Researcher: This site, on a DUF7660 domain-containing protein from Pseudomonadota, mixes aromatic side chains with acidic ones. How does a nanobody cover the greasy rings while accommodating charges that prefer water?

The target is: MSVDDPRIVDLDVLLETVHDESTFIDFVDALAADFALEKELEDGKPVPYSAGLLGWENGTIDNFLGASARWGETGVFADKQNPWRRCAHILYAGKWYE

The starting nanobody is: EVQLVESGGGLVQPGGSLRLSCAASGFDFSHSPMSWVRQAPGKGLEWVAVILPSGTLTDYVDSVKGRFTISRDNAKKSLYLQMNSLRAEDTAVYYCARGKGPPPKHGGGSVVRGQGTLVTVSS

This is the structural model for those sequences.
């Protein structure tokens, strides 16, 4: 179906709300739900591109965590005043960084 | 077949401005982070800026912060770089790149990019 499913959360927008442990946990939950929704939407259907329907490039735990760690080494989106949001950026990169 | 076509480069004087454009096709642009990277003569590839899928989250290499602005138009599958207050050290071939942010510190990850557009800043 369409990529405009009402269950899709704009993770970029949600990430901007992260400022403490509670909002960080909410983001981690949303990131996991995004992966699960992509698998539900794909449900055996061919996808037109190498990434999944919602943009997931890393579909295994080791690839996801490895990508997060490599992204963290780059320093992009560093934020010493908001380490919760910094950590959320690192995990988010696990979705798409190679 | 991913295609990325850069345009807008040219010769400018220090302090000048240029706007680079990138037309993208062959992938899901609206769900892909996009980057600009550049290669100065005789130098390696340097990441310049990244923009996440929504267009609202951006970051830049320190040397261009406050002077360059990355943006995207998901409906037009287009990526842009507005370059202001240009300096001689900004001289490089600029590439539009799919994904993902800078390469890891050790090892050049694969970077899908276009042919590039030359920016020369010289008085």

Modeller: We can compare mutants, each against its parent, the best design so far. All structures and binding outcomes here are computed predictions, not measurements. Mutations are always in the binder.

Researcher: What is D59I likely to do to binding?

Modeller: Likely diminish it greatly. In CDR2, D59 rests against target V76 and F77 and hydrogen-bonds to the F77 backbone. Isoleucine's side chain cannot make that bond, a plausible cause, though the mutant has no reliable pose.

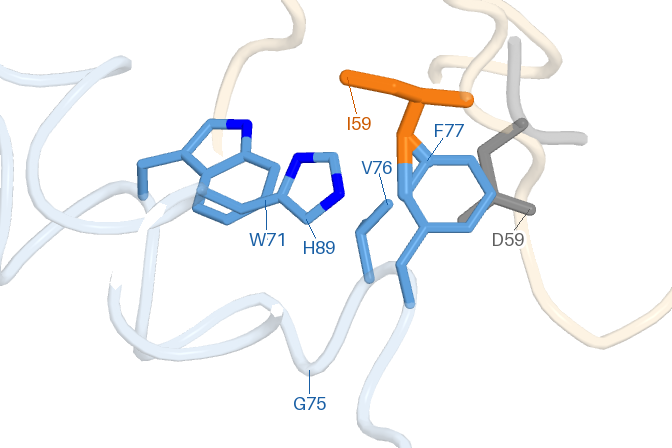
D59I near target V76 and F77, with the old side chain gray, the new one orange and target residues blue. In every panel, a dashed line is a polar contact in that particular model; the text follows the consensus of the predictions, so the two can differ.

Researcher: Is L57E a gain, a loss or neutral?

Modeller: A large predicted loss. CDR2's L57 lies against target D12, E16 and F77. The mutant cannot be placed confidently, but glutamate would presumably be repelled by those acids.

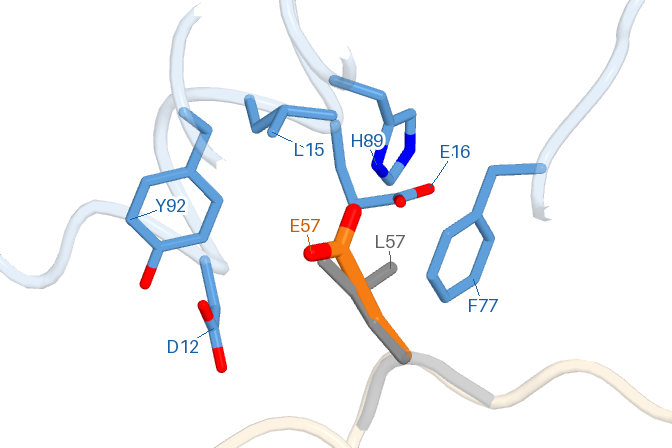
L57E laid onto the parent's pose, near target D12, E16 and F77.

Researcher: Is P33M a better binder than the parent?

Modeller: No, it is predicted to be far poorer. P33 in CDR1 sits against target W96. Long, flexible methionine may not fit where the compact ring does, though there is no dependable pose to check.

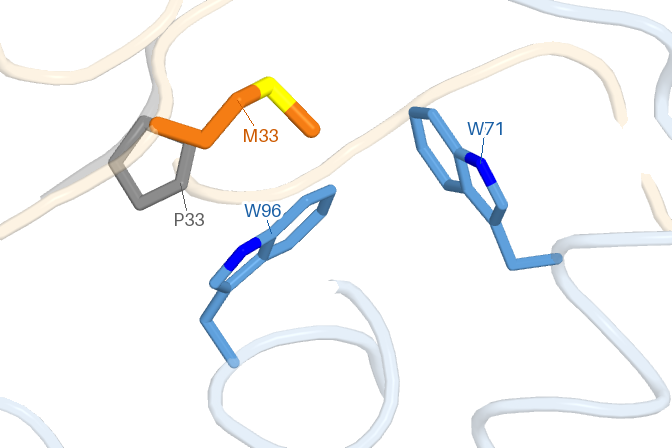
P33M beside target W71 and W96.

Researcher: What happens if I introduce P33I and K105L?

Modeller: Predicted binding decreases. I33 still meets target W96. In CDR3, K105 grazes target E73, L105 has no steady partner, and P102 gains contact with target W71. These contacts don't explain the drop or single out either mutation.

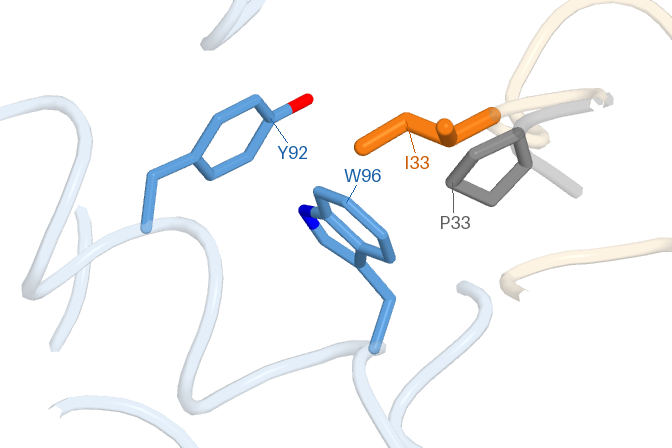
P33I beside target Y92 and W96.

Researcher: Is L52M with P102L worse than the parent?

Modeller: Yes, it is predicted to be worse. L52 nestles against target F77 and Y92, and P102 against target T74 and V76. Both replacements remain nonpolar, so shape may matter, but the mutant's placement is uncertain and the effects are inseparable.

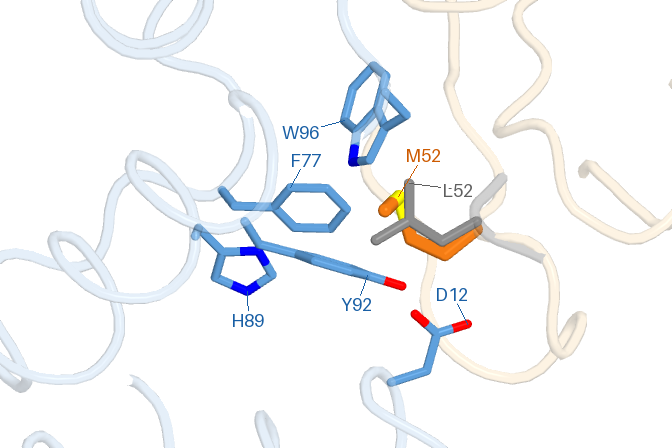
L52M among target F77, Y92 and W96.

Researcher: What are P104T and H106R together likely to do?

Modeller: Likely enhance binding. In CDR3, P104 only brushes target R70 and Y97, and H106 has no steady contact. Now T104 hydrogen-bonds to target E73 and touches T74, while R106 lies along target R70 and forms a salt bridge with E73. Giving that acid polar partners probably helps, though neither mutation can take sole credit. Both carry forward.

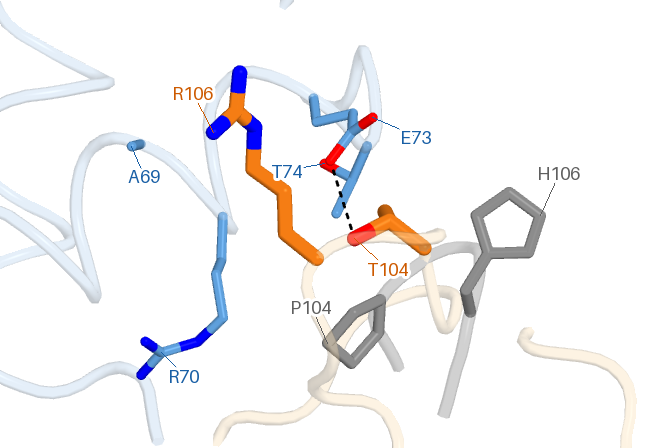
P104T and H106R near target R70, E73 and T74, with the old binder laid onto the new pose.

Researcher: Would you label T58V a gain, a loss or neutral?

Modeller: Neutral in the prediction, so the parent stays. Threonine and the similarly sized valine both just skim target F77, suggesting the hydroxyl matters little. Binder H31 also picks up contact with target G55.

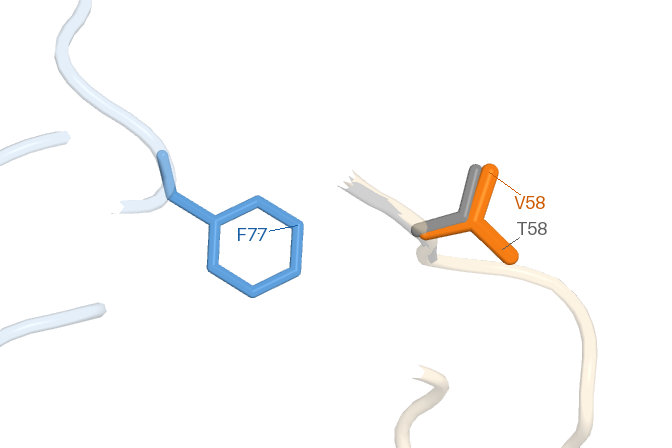
T58V beside target F77.

Researcher: Does G55V with G107I make a better binder?

Modeller: No, a far poorer one is predicted. Binder G55 grazes target D12, and G107 grazes target R70 and Y97. Branched side chains might crowd the interface or strain these loops, but no trustworthy pose shows which mutation matters.

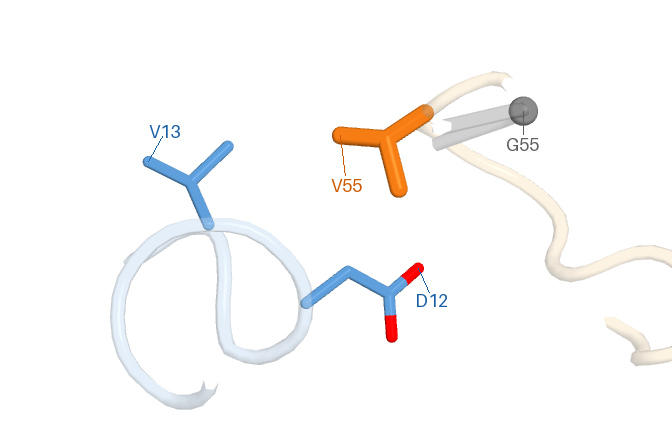
Binder G55V near target D12 and V13.

Researcher: Suppose I introduce G109I. What happens to binding?

Modeller: It is predicted to increase, and this mutant becomes the parent. G109 in CDR3 brushes target Y97, whereas I109 has no steady target contact. Elsewhere, binder R98 gains a salt bridge with target E98, binder H31 meets target G55, and binder L52 leaves target W96. The benefit may be indirect, through loop shape.

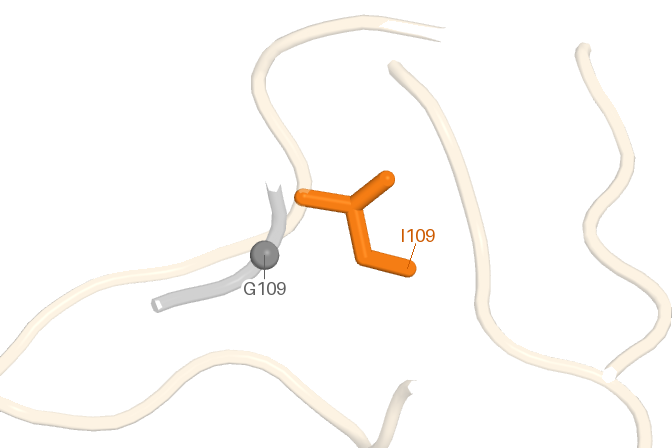
G109I, with no target residue close enough to be drawn.

Researcher: Is G107R worse than this parent?

Modeller: No, predicted binding is equivalent, and the parent stays. G107 has no steady contact here, while arginine sits near the like-charged target R70. The binder loses R98's bridge to target E98, T104's hydrogen bond to target E73 and R106's contact with target R70. Why that costs so little is unclear.

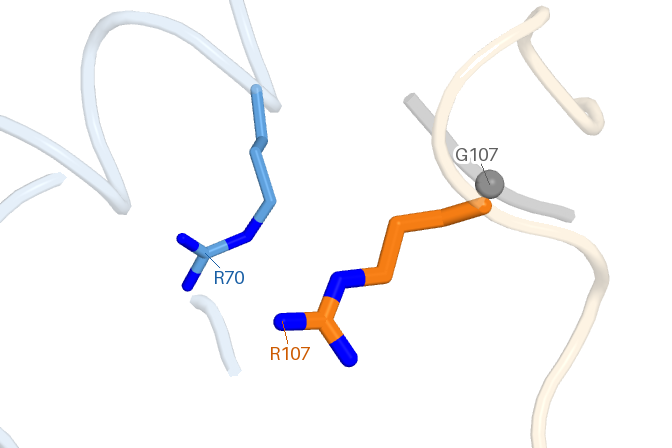
G107R beside target R70.

Researcher: What is L57E likely to do on this parent?

Modeller: Likely diminish binding. Leucine touches target D12, E16 and F77. Glutamate keeps F77 and hydrogen-bonds to target H89, but sits close to E16's negative charge. CDR2 neighbours gain contacts with target D12 and E16, while CDR1 loses target Y49, L54 and G55. Repulsion would fit both L57E results.

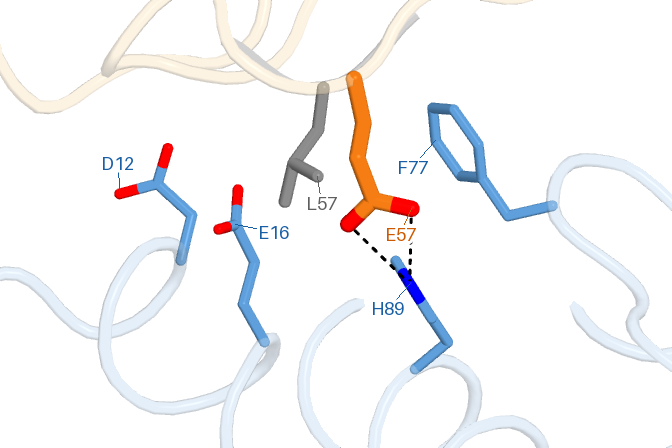
L57E among target D12, E16, F77 and H89.

Researcher: H31V with D59V: gain, loss or neutral?

Modeller: A large computed loss. H31 touches target L54 and G55, and V31 keeps only L54. V59 still meets target V76 and F77 but lacks the backbone hydrogen bond. Other contacts shift, with framework W47 leaving target V76. The missing bond echoes D59I, though H31V may contribute.

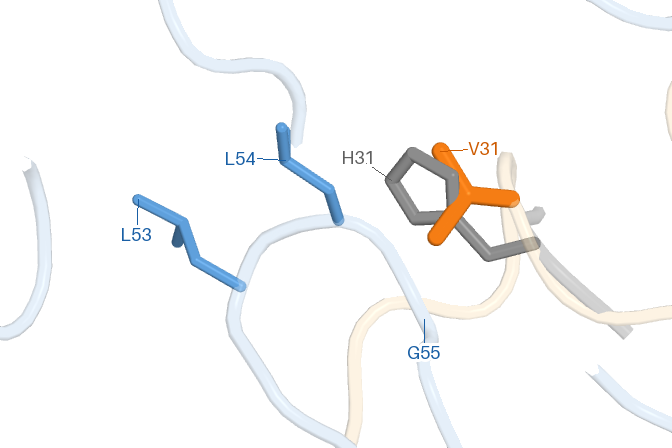
H31V beside target L53, L54 and G55.

Researcher: Is the K100P mutant the better binder?

Modeller: No, it is modelled as far poorer. K100 scarcely reaches target W71, whereas proline presses against W71 and Y97. However, binder T104 loses its hydrogen bond to target E73 and its contact with T74, and binder V50 leaves target W71. Proline's restricted backbone may distort CDR3.

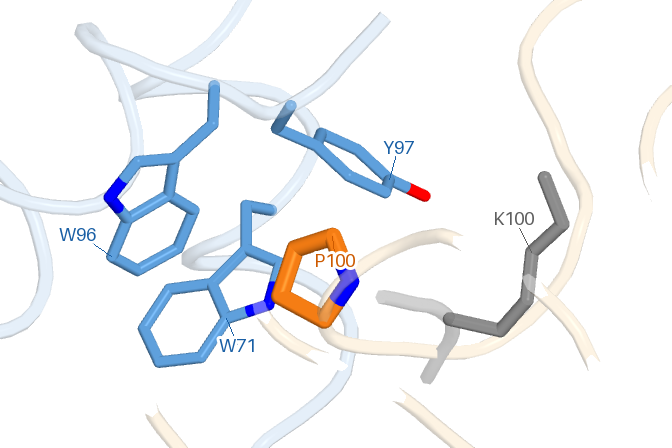
K100P near target W71, W96 and Y97, with the old binder laid onto the new pose.

Researcher: What happens with P53G and R98G?

Modeller: Predicted binding decreases sharply. P53 skims target D12 and Y92, and G53 makes a backbone hydrogen bond to D12. G98 forfeits arginine's salt bridges with target E57 and E98, and CDR1 loses target Y49, L54 and G55. Lost charge pairing is a plausible cause, but neither mutation appears alone.

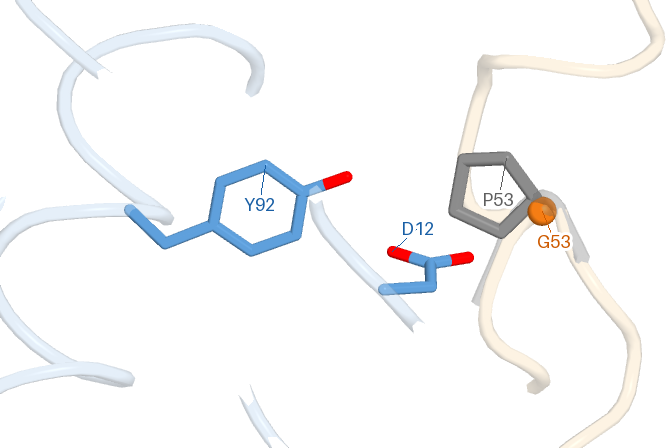
P53G beside target D12 and Y92.

Researcher: Is P33L with L52D worse at binding?

Modeller: Yes, far worse in the prediction, with no credible pose. P33 normally meets target W96, and L52 target F77 and Y92. Leucine may crowd the tryptophan, and burying aspartate against aromatic rings is generally costly. Either could be responsible.

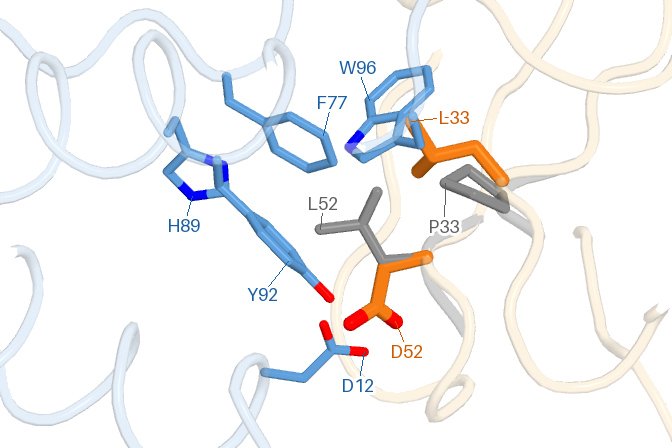
P33L and L52D laid onto the parent's pose, near target F77, Y92 and W96.

Researcher: What are D28N and G99N likely to do?

Modeller: Likely nothing to binding, so neither is kept. Binder position 28 trades contact with target Y49 for a hydrogen bond to the target L53 backbone. G99 grazes target W96 and Y97, while N99 hydrogen-bonds to target E57, E98 and the W96 backbone. Binder V50 loses target W71. The new bonds may only repay lost packing and displaced water.

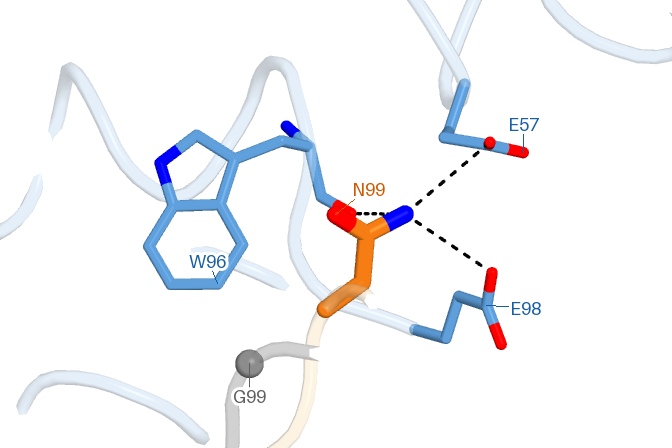
G99N among target E57, W96 and E98.

Researcher: How would you label P33E with R106H?

Modeller: A large predicted loss, without a reliable pose. Glutamate puts a charge where proline meets target W96, and the shorter, mostly neutral histidine is unlikely to preserve arginine's salt bridge with target E73. Both could hurt.

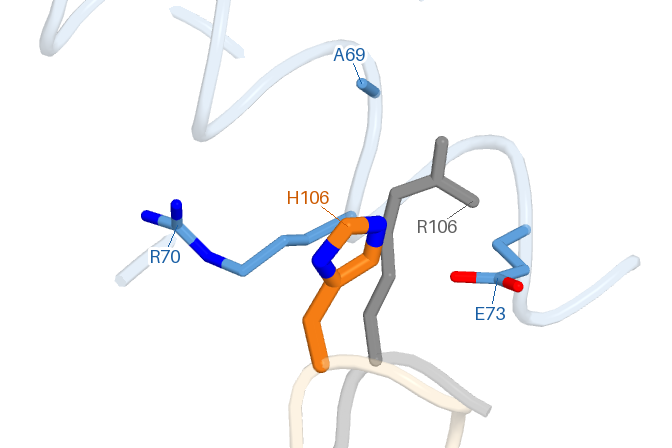
R106H near target A69, R70 and E73.

Researcher: Is D28N with V50I better than the parent?

Modeller: Yes, it is predicted to bind better, and both carry forward. N28 keeps target Y49 and adds the hydrogen bond to the L53 backbone. I50 retains valine's contacts with target W71 and F77 and also reaches W96. Binder H31 loses target G55, and binder R98 its bridge to target E98. Fuller aromatic packing may help, but the mutations' contributions aren't separated.

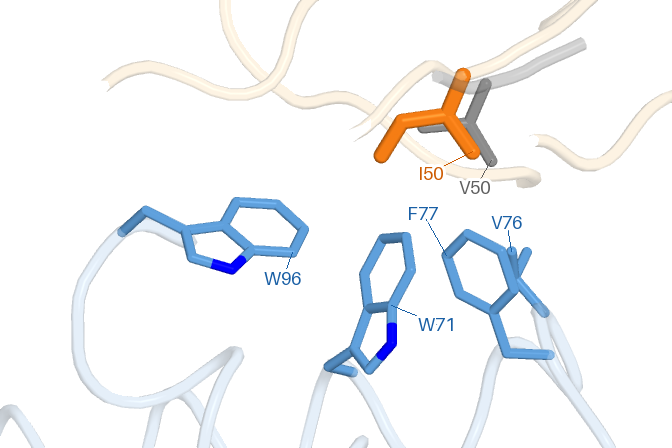
V50I among target W71, F77 and W96.

Researcher: Which design ranks highest overall?

Modeller: The one carrying D28N, V50I, P104T, H106R and G109I. It has a confidently modelled interface and is predicted to bind far better than the start.

Its sequence is: EVQLVESGGGLVQPGGSLRLSCAASGFNFSHSPMSWVRQAPGKGLEWVAIILPSGTLTDYVDSVKGRFTISRDNAKKSLYLQMNSLRAEDTAVYYCARGKGPPTKRGGISVVRGQGTLVTVSS

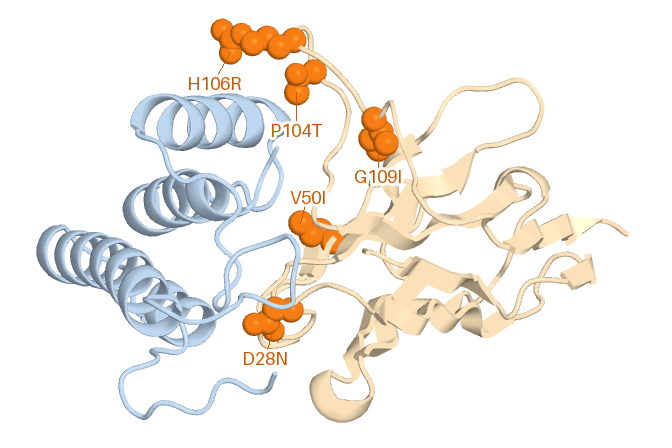
The final complex, target pale blue and binder pale orange, with side chains that differ from the start as orange spheres.

Researcher: What does this target want from a binder?

Modeller: The predictions favor a closely fitted nonpolar centre. Binder P33, W47, I50, L52 and P102 cover the target patch formed by W71, V76, F77, Y92 and W96, with compact proline preferred at 33.

Around it, they favor matched polar partners: D59 and N28 for the target backbone at F77 and L53, S54 for target D12, and T104 and R106 for target E73. Positively charged R98 and K100 pair with target E57 and E98. Isoleucine is favored at 109 despite making no steady contact.

They argue against an acid at binder 57, a nonpolar replacement at 59, a longer side chain at 33 and proline at 100. Judge each added contact against what the rest of the interface gives up.